The starting design was an antibody Fv set against the ATP synthase F1 subunit epsilon of a Bacteroidales bacterium.

Target sequence: MNLIIISPEKMIYNGKVSAVSVPGKNGRFTVLHNHAAIISTLVKGSIDYKTEEGTSSLEISSGLVEVNKNNITICIEQ

Starting design: VH: EVQLEQSGAELMKPGASVKISCKATGYTDSFDFMEWIKQRPGHSLEWIGEINADSGTSYYNEKVKGKVTFTADASSNTAYMQLSSLTSEDSAVYYCARMDEDDAYWGQGTTLTVSS VL: DIELTQSPATLSVTPGDSVSLSCRASQSVLDILHWYQQKSHESPRLLIKYASELASGIPSRFSGSGSGTDFTLSINSVETEDFGVYFCQQAFIEPYTFGGGTKLDIK

Predicted structure:
């Protein structure tokens, strides 16, 4: 899967991932390969994502995630 | 291939605490999310929560808040679940599990018996 | 929490029969519903992922269908090794939840 994480000021991450876990407004959910398309607002919490180098975490105050055909775009506020 | 090996059966008294281990083998690169599941005799499976073994961040089912604590040791690829203030309702088989994009991996289960 | 209701609770069949097991979610889980088989004294075994994708090493007599709230596990020509309990699991929104199970018994 391809993950892009951006803030209003910069790109925070752009690369391949095998998993992304996000704090959705209706509950935390994890995106794996071939996850169904979804758009969700994000609440305060941690975005966890697995790269080839290991697992990374990013604390956020709010955001938005779009999942479509193994492309994941997250816009955040810190 | 990922394999999950859990610690052995435990017989405990009410009010005690117990720590169950789950060692992951077959991956050399990184140890990631580990889930914990409870199954009481004759009941369905209950998701307890998960731990990100790299960051130590844990997410718990609200139903077990205050009962359960997850920890992990990334150097030994081992996750732990501690249950406190044991009651007979805690008697169950406990599984560690991990799902990736291709498959699900389950430990063999750890039977916990809490008796007076 | 998202509730999963499985029916029937028990299904008694003869080897060679074909069966369908139902799982209904209290709200949409998209296609993020998995099916597990559990035999006595064993860990659950993944059969179907994402409602319809056959897991690795699972015989093609197993199939899954559905999306949203209504899901079906089908077994064509049940074999003696298929007897056990079948659980559905939603992994869409934490806390993840399981259905109550359908026990597949020999008649």
């Amino acid at each position: 899967m391809n993950l892009i994480i951006i803030s209003p000021e910069k790109m925070i991450y752009n690369g391949k991932v095998s998993a992304v876990s996000v704090p959705g407004k209706n509950g935390r959910f994890t995106v794996l390969h071939n996850h169904a398309a979804i758009i969700s607002t994000l609440v305060k919490g941690s975005i966890d994502y697995k790269t080839e180098e290991g697992t990374s975490s990013l604390e956020i105050s709010s955001g938005l995630v779009e999942v479509n055909k193994n492309n994941i775009t997250i816009c955040i506020e810190q | 291939e990922v394999q999950l090996e859990q610690s052995g059966a435990e017989l405990m008294k009410p009010g005690a605490s117990v720590k169950i281990s789950c060692k992951a083998t077959g991956y050399t690169d990184s140890f990631d999310f580990m889930e914990w599941i409870k199954q009481r005799p004759g009941h369905s499976l209950e998701w307890i929560g998960e731990i990100n073994a790299d960051s130590g961040t844990s997410y718990y089912n609200e139903k077990v808040k205050g009962k359960v604590t997850f920890t992990a040791d990334a150097s030994s690829n081992t996750a732990y679940m501690q249950l406190s203030s044991l009651t007979s309702e805690d008697s169950a088989v406990y599984y560690c599990a991990r799902m990736d994009e291709d498959d699900a991996y389950w430990g063999q289960g750890t039977t916990l018996t809490v008796s007076s | 929490d998202i509730e999963l209701t499985q029916s029937p609770a028990t299904l008694s069949v003869t080897p060679g029969d074909s069966v369908s097991l139902s799982c209904r979610a209290s709200q949409s889980v998209l296609d993020i519903l998995h099916w597990y088989q559990q035999k006595s004294h064993e860990s659950p075994r993944l059969l179907i992922k994402y409602a319809s994708e056959l897991a690795s090493g699972i015989p093609s007599r197993f199939s899954g269908s559905g999306s949203g709230t209504d899901f079906t596990l089908s077994i064509n020509s049940v074999e003696t090794e298929d007897f056990g309990v079948y659980f559905c699991q939603q992994a869409f929104i934490e806390p993840y939840t399981f259905g109550g199970g359908t026990k597949l018994d020999i008649k």

All structures and binding effects here were model predictions, and experiments might show otherwise. Antibody residues are marked HC (heavy chain) or LC (light chain) and numbered sequentially along each chain; unmarked residues belong to the target.

The heavy chain made mostly polar contacts with the target's strands. HC Asp32 formed a salt bridge with Lys50, HC Phe33 rested against Asp48, HC Asp54 hydrogen-bonded to Thr55, and HC Tyr59 to Arg28 and Asp48. The light chain lay over Gly27, Arg28, Phe29 and Ile38 and met a loop at His35 and Ala36. Each design was compared with the reference, the best design up to that point.

## Design 1: CDR-H2 and CDR-L3

This design combined HC Glu50Leu, HC Tyr59Trp and LC Tyr96Asp. HC Glu50 had no stable contact, HC Tyr59 bonded to Arg28 and Asp48, and LC Tyr96 grazed Thr30. Predicted binding worsened sharply, and the complex could not be modelled reliably. Removing the HC Tyr59 hydroxyl may have contributed, but the mutations could not be separated.

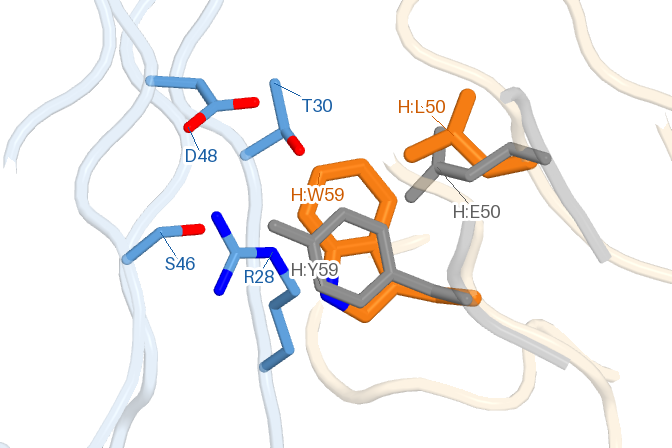
HC Tyr59Trp and HC Glu50Leu near Arg28, Thr30, Ser46 and Asp48, with old side chains gray, new ones orange and target residues blue. Throughout, dashed lines are the polar contacts of just the one model drawn; the text counts only contacts that most of the models share.

## Design 2: CDR-H2

HC Tyr59Trp was tested alone, replacing the ring that lay against Arg28 and bonded to it and Asp48. The variant was predicted to bind the target worse, and its placement was uncertain. Tryptophan is bulkier and lacks a hydroxyl that can both donate and accept hydrogen bonds, so it probably could not serve both charged partners.

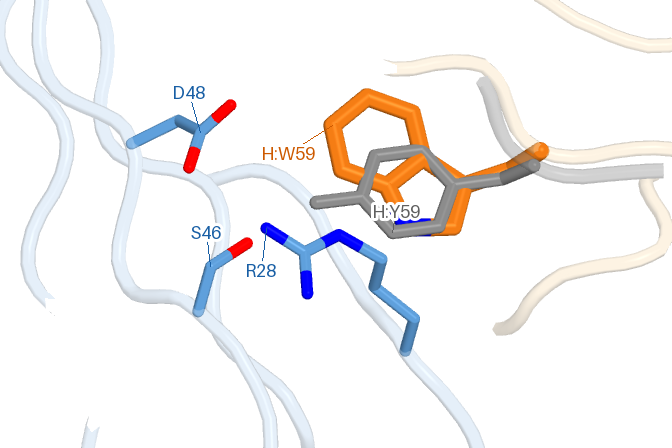
HC Tyr59Trp with Arg28, Ser46 and Asp48.

## Design 3: CDR-L1

LC Leu30Met changed a residue resting on Ala36 and Ile38. The modelled association was about as strong as in the reference, which was retained. Methionine kept both contacts, while HC Met99 gained one with Leu32 and LC Tyr50 one with Asn34. This nonpolar patch appeared to accept either medium-sized hydrophobic side chain.

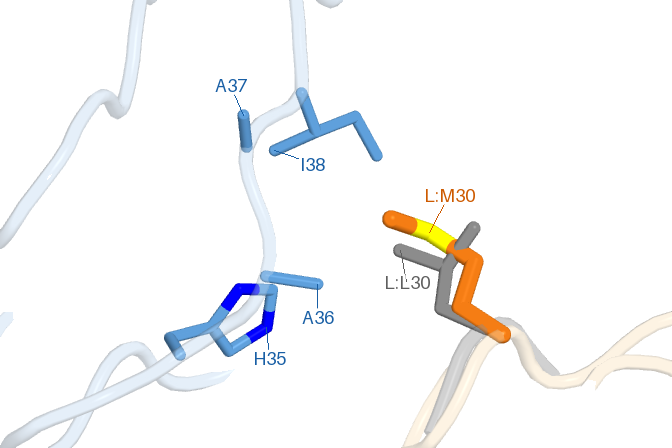
LC Leu30Met beside His35, Ala36, Ala37 and Ile38.

## Design 4: the heavy-chain CDRs

HC Asp32Asn, HC Tyr59Leu and HC Met99His altered, respectively, the salt bridge to Lys50, the bonds to Arg28 and Asp48, and a faint contact with Leu32. With these mutations, computed binding weakened greatly, and no dependable binding mode emerged. Losing a charge and a hydroxyl together plausibly undermined the heavy chain's polar contacts.

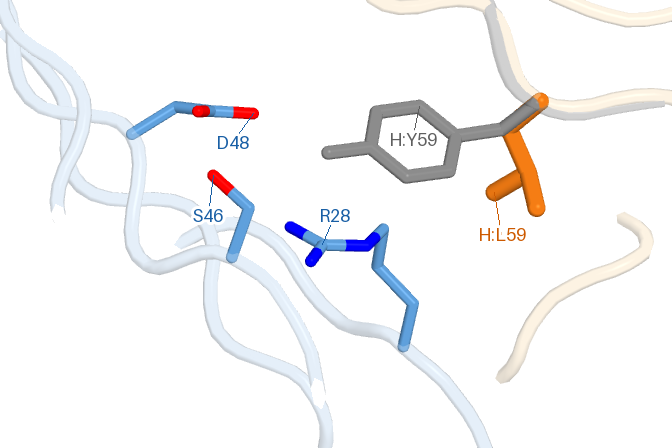
HC Tyr59Leu, laid onto the earlier design's pose, with Arg28, Ser46 and Asp48.

## Design 5: CDR-L3

LC Glu94Ser shortened a residue that lay along Arg28 and shared a backbone-to-backbone hydrogen bond with it. In the model, the variant seemed to bind less strongly than the reference, with no clear position on the target. Serine can still make backbone bonds, so the likelier loss was the long side chain beside the arginine.

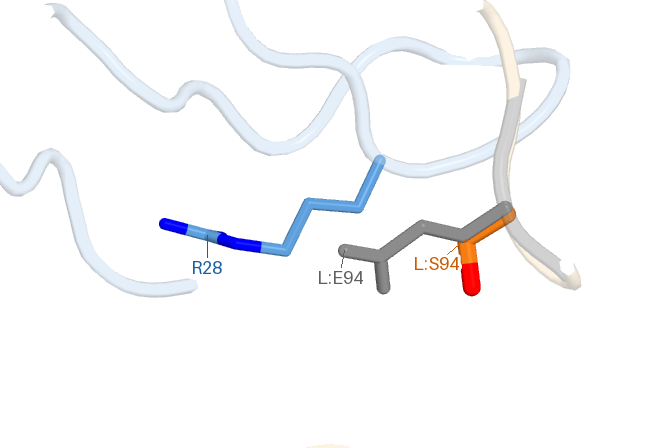
LC Glu94Ser next to Arg28.

## Design 6: CDR-H2, CDR-H3 and CDR-L3

The mutations were HC Asp54Gln, HC Glu101Tyr and LC Glu94Asp. The original residues bonded to Thr55, leaned on His33 and lay along Arg28, respectively. Taken together, the changes appeared to disfavor predicted binding strongly, and the complex was unresolved. Keeping a negative charge at LC 94 did not protect this combination, though any of the mutations could have been responsible.

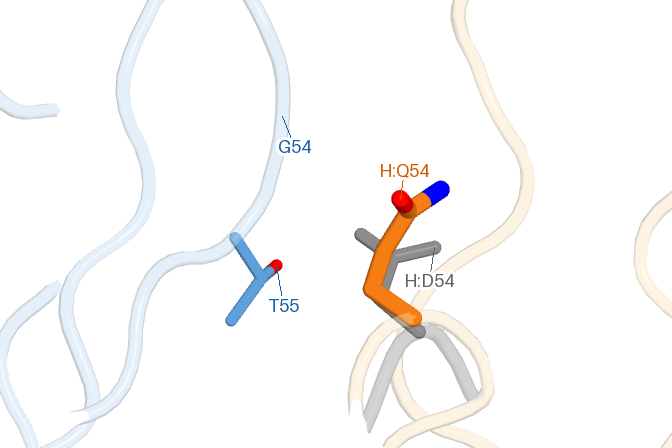
HC Asp54Gln with Gly54 and Thr55.

## Design 7: CDR-H1 and CDR-L3

HC Ser30Gly was combined with LC Ile93Val and LC Glu94Gln. HC Ser30 brushed Lys50, LC Ile93 covered Gly27 and Phe29, and LC Glu94 paired with Arg28. Predicted binding improved, and this design became the reference.

The glycine made no lasting contact, while the valine and glutamine preserved their predecessors' interactions. Elsewhere, HC Met99 met Leu32, LC Tyr50 met Asn34, and LC Glu53 hydrogen-bonded to Asn34. Alongside the serine and aspartate results, this suggested that length mattered more than charge at LC 94, although no single mutation could be credited.

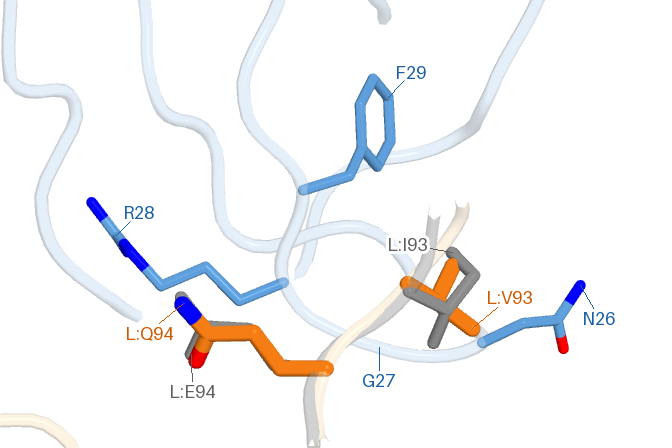
LC Ile93Val and LC Glu94Gln with Asn26, Gly27, Arg28 and Phe29.

## Design 8: the light-chain CDRs

This design carried LC Leu30Met, LC Glu53Pro and LC Tyr96Arg. LC Leu30 contacted Ala36 and Ile38, LC Glu53 bonded to Asn34, and LC Tyr96 skimmed Phe29 and Thr30. The variant was computed to bind far worse and could not be placed with confidence. Because the methionine had been neutral earlier, suspicion fell on the proline, which removes a hydrogen-bonding side chain, or the arginine, which brings charge near Phe29.

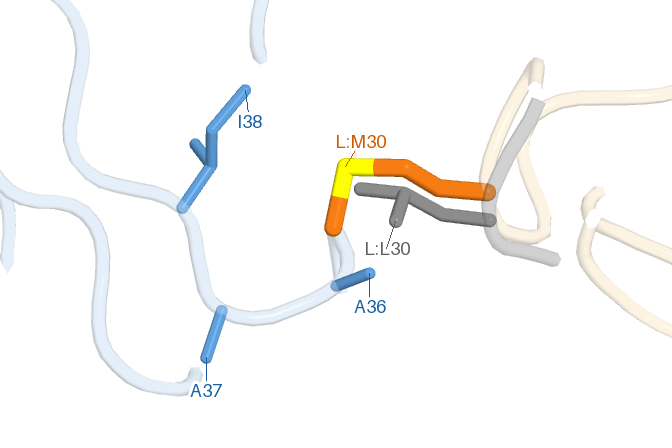
LC Leu30Met with Ala36, Ala37 and Ile38.

## Design 9: CDR-H2 and CDR-H3

HC Tyr59Leu was joined by HC Asp100His and HC Glu101Lys. The tyrosine bonded to Arg28 and Asp48, whereas the acidic residues only grazed Leu32 and His33, respectively. The predicted association was much weaker than in the reference, and its geometry was uncertain. Leucine cannot make the tyrosine's side-chain hydrogen bonds, which was a plausible but unisolated cause.

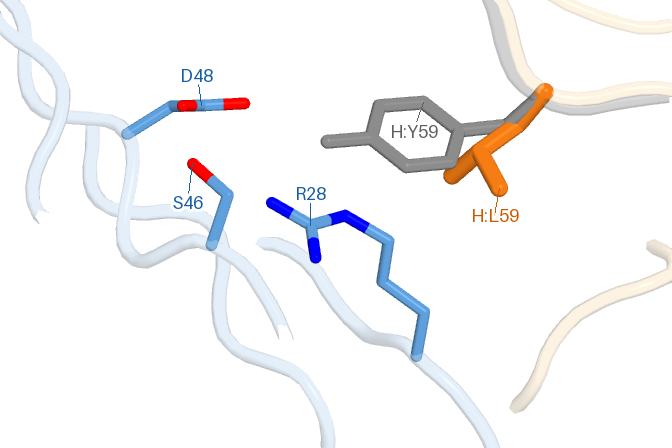
HC Tyr59Leu, superimposed on the earlier design's pose, near Arg28, Ser46 and Asp48.

## Design 10: CDR-H1, CDR-L1 and CDR-L3

The mutations were HC Phe31Leu, LC Asp31Trp and LC Phe92Trp. HC Phe31 had no persistent contact, LC Asp31 brushed Ala36, and LC Phe92 rested on Ile38. With these changes, modelled binding weakened markedly.

LC Trp31 reached His35, LC Trp92 touched Phe29 and Ile38, and HC Leu31 grazed Ala19. However, the antibody shifted, losing heavy-chain contacts with Lys50, Asp48 and the Thr55 backbone. The large rings may have gained local packing at the expense of the overall fit.

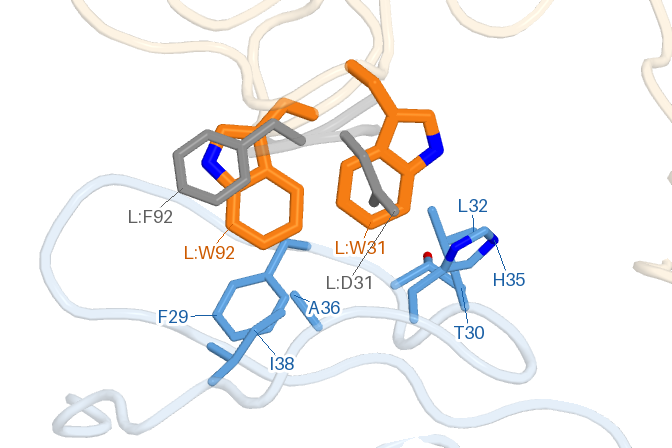
LC Phe92Trp and LC Asp31Trp with Phe29, Thr30, Leu32, His35, Ala36 and Ile38.

## Design 11: CDR-H2, CDR-L1 and CDR-L2

HC Tyr59Phe, LC Leu30Ala and LC Glu53Arg changed the residues engaging Arg28 and Asp48, Ala36 and Ile38, and Asn34, respectively. The variant seemed, by prediction, to bind far less strongly than the reference.

The phenylalanine stayed against Arg28 without hydrogen bonding, the alanine lost its contacts, and the arginine bonded to the Asn34 backbone. The pose moved, and new CDR-H2 contacts with Thr55 and Lys50 evidently did not compensate. Both the missing hydroxyl and the reduced hydrophobic cover probably mattered.

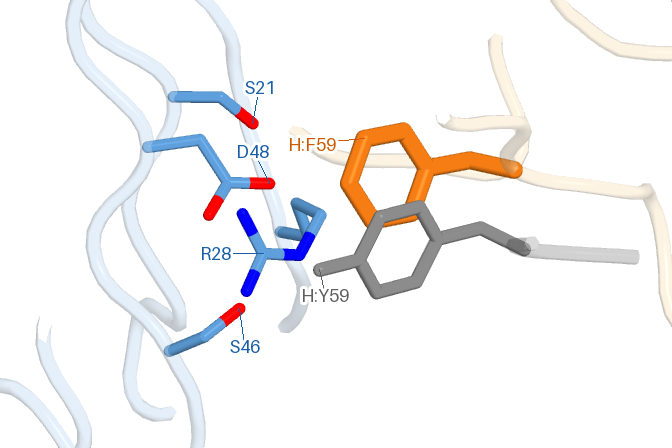
HC Tyr59Phe with Ser21, Arg28, Ser46 and Asp48.

## Design 12: CDR-H2, CDR-L1 and CDR-L3

This design combined HC Asn52Leu, LC Ile32Ser and LC Phe92Leu. HC Asn52 lightly touched Asp48, Thr55 and Ser57, LC Ile32 lay against His35, and LC Phe92 against Ile38. As a set, the mutations appeared highly unfavorable to computed binding, leaving no trustworthy pose. Both light-chain changes reduced nonpolar bulk, which may have loosened the fit around His35 and Ile38.

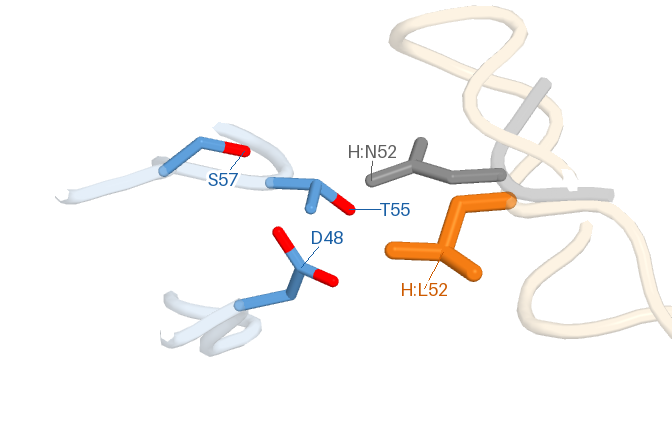
HC Asn52Leu near Asp48, Thr55 and Ser57.

## Design 13: CDR-L1

LC Asp31Asn removed the charge from a residue in marginal contact with Ala36. Predicted binding worsened. The asparagine actually made fuller contact with Ala36, so the contacts did not explain the loss.

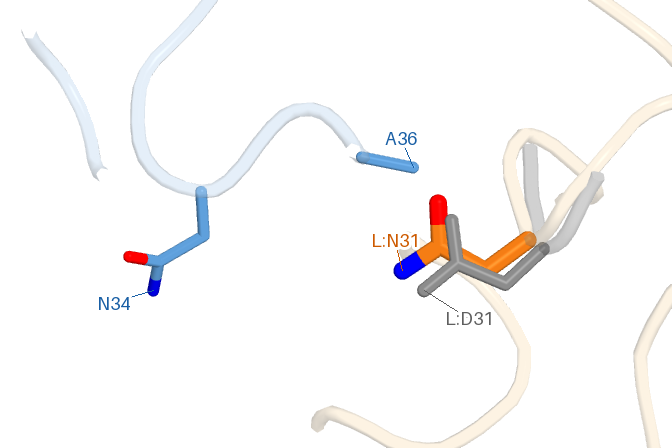
LC Asp31Asn with Asn34 and Ala36.

## Design 14: CDR-L1

LC Ile32Leu reshaped the side chain resting on His35. The variant was predicted to bind the target better and became the reference. Leucine contacted both His35 and Ala36, while LC Tyr50 reached Leu32 and LC Tyr96 hydrogen-bonded to the Thr30 backbone. Leucine branches farther from the backbone than isoleucine, which probably let the same nonpolar bulk fit the target loop more closely.

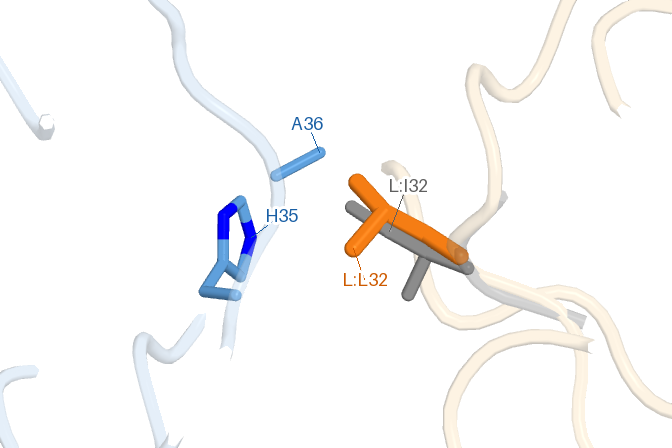
LC Ile32Leu against His35 and Ala36.

## Design 15: the heavy-chain CDRs

The mutations were HC Phe31Leu, HC Asn52Leu and HC Glu101Lys. In the reference, HC Phe31 had no regular partner, HC Asn52 bonded to Ser57, and HC Glu101 touched Ser18. The computed association was stronger, and this design became the new reference.

HC Leu31 also lacked a partner, HC Leu52 settled against Asp48, and HC Lys101 against His33. The HC Asp29 backbone bonded to Lys50, HC Asp32 bonded to Thr55, and HC Phe33 moved from Asp48 to Ala19. HC Asp54 lost one bond to Thr55, and LC Tyr50 one to the Leu32 backbone. The gain may have reflected this repacking as a whole. Each mutation had appeared in a much poorer design, showing that a combination's result need not apply to its parts.

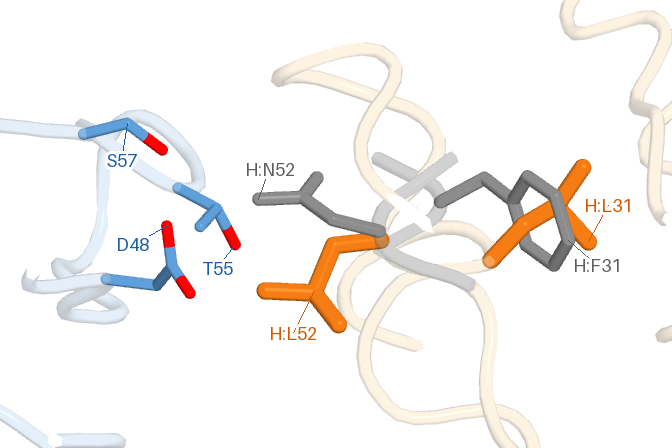
HC Asn52Leu and HC Phe31Leu with Asp48, Thr55 and Ser57.

## Design 16: CDR-H2 and CDR-L3

HC Glu50Met, HC Ser55Asn and LC Phe92Tyr replaced residues that grazed Ser21 and Thr30, brushed Ser57, and rested on Ile38, respectively. With these mutations, expected binding weakened substantially.

The methionine met Thr30, the asparagine met Thr55, and the tyrosine bonded to Asn26 while keeping Ile38. Yet the antibody shifted, losing the HC Asp29 bond to Lys50 and the HC Asp32 bond to Thr55. The added contacts were apparently incompatible with the reference pose.

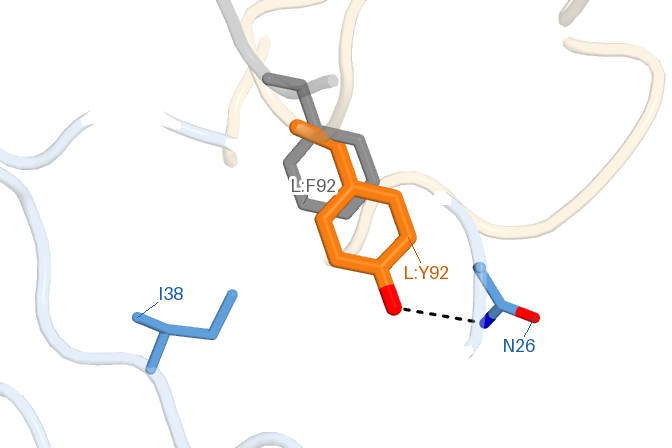
LC Phe92Tyr with Asn26 and Ile38.

## Design 17: CDR-H1 and CDR-H2

This design carried HC Asp32Asn, HC Leu52Phe and HC Ser55Thr. The original residues bonded to Thr55, lay against Asp48 and skimmed Ser57, respectively. It seemed from the model that the variant bound less strongly than the reference.

The asparagine only grazed Lys50, the phenylalanine contacted Ser21 and Thr55, and the threonine touched Thr55. HC Asp54 regained a bond to Thr55, but the HC Asp29 bond to Lys50 and the LC Glu53 bond to Asn34 disappeared. Added bulk or the lost charge may have disturbed the fit.

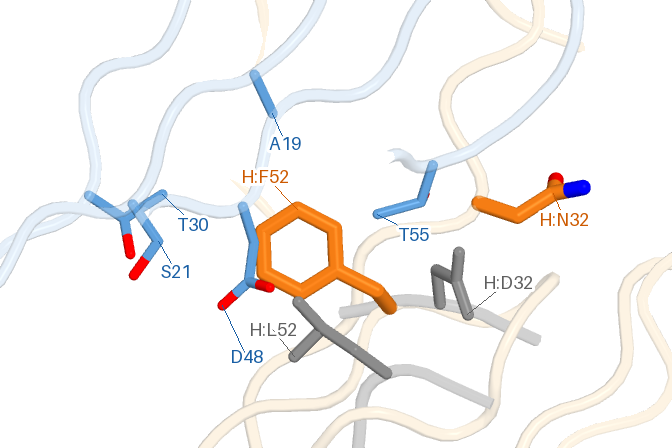
HC Leu52Phe and HC Asp32Asn with Ala19, Ser21, Thr30, Asp48 and Thr55.

## The final design

Design 15 was the best overall, with a confidently modelled interface and far better predicted binding than the start. It carried HC Ser30Gly, HC Phe31Leu, HC Asn52Leu, HC Glu101Lys, LC Ile32Leu, LC Ile93Val and LC Glu94Gln.

Final design: VH: EVQLEQSGAELMKPGASVKISCKATGYTDGLDFMEWIKQRPGHSLEWIGEILADSGTSYYNEKVKGKVTFTADASSNTAYMQLSSLTSEDSAVYYCARMDKDDAYWGQGTTLTVSS VL: DIELTQSPATLSVTPGDSVSLSCRASQSVLDLLHWYQQKSHESPRLLIKYASELASGIPSRFSGSGSGTDFTLSINSVETEDFGVYFCQQAFVQPYTFGGGTKLDIK

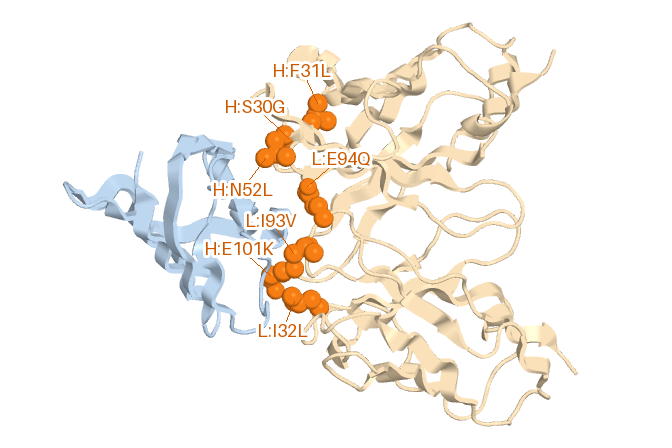
The final complex, with the target pale blue, the antibody pale orange and side chains differing from the start as orange spheres.

On the target's charged and polar strands, the predictions favored tyrosine at HC 59 for Arg28 and Asp48, and every design replacing it fared worse. They favored a long side chain such as glutamine at LC 94 beside Arg28. With evidence only from combinations, they also supported aspartates at HC 32 and HC 54 near Thr55, and leucine at HC 52 against Asp48.

Around the loop and nonpolar patches, they favored leucine at LC 32 for His35 and Ala36, leucine or methionine at LC 30 for Ala36 and Ile38, and keeping aspartate at LC 31. The best design also had phenylalanine at LC 92 on Ile38, valine at LC 93 over Gly27 and Phe29, and hydrogen bonds from LC Glu53 to Asn34 and LC Tyr96 to the Thr30 backbone.

The predictions argued against shortening LC 94 and, less certainly, against small residues at LC 30 or LC 32. Larger side chains that added contacts while displacing the heavy chain from Lys50 and Thr55 were also disfavored.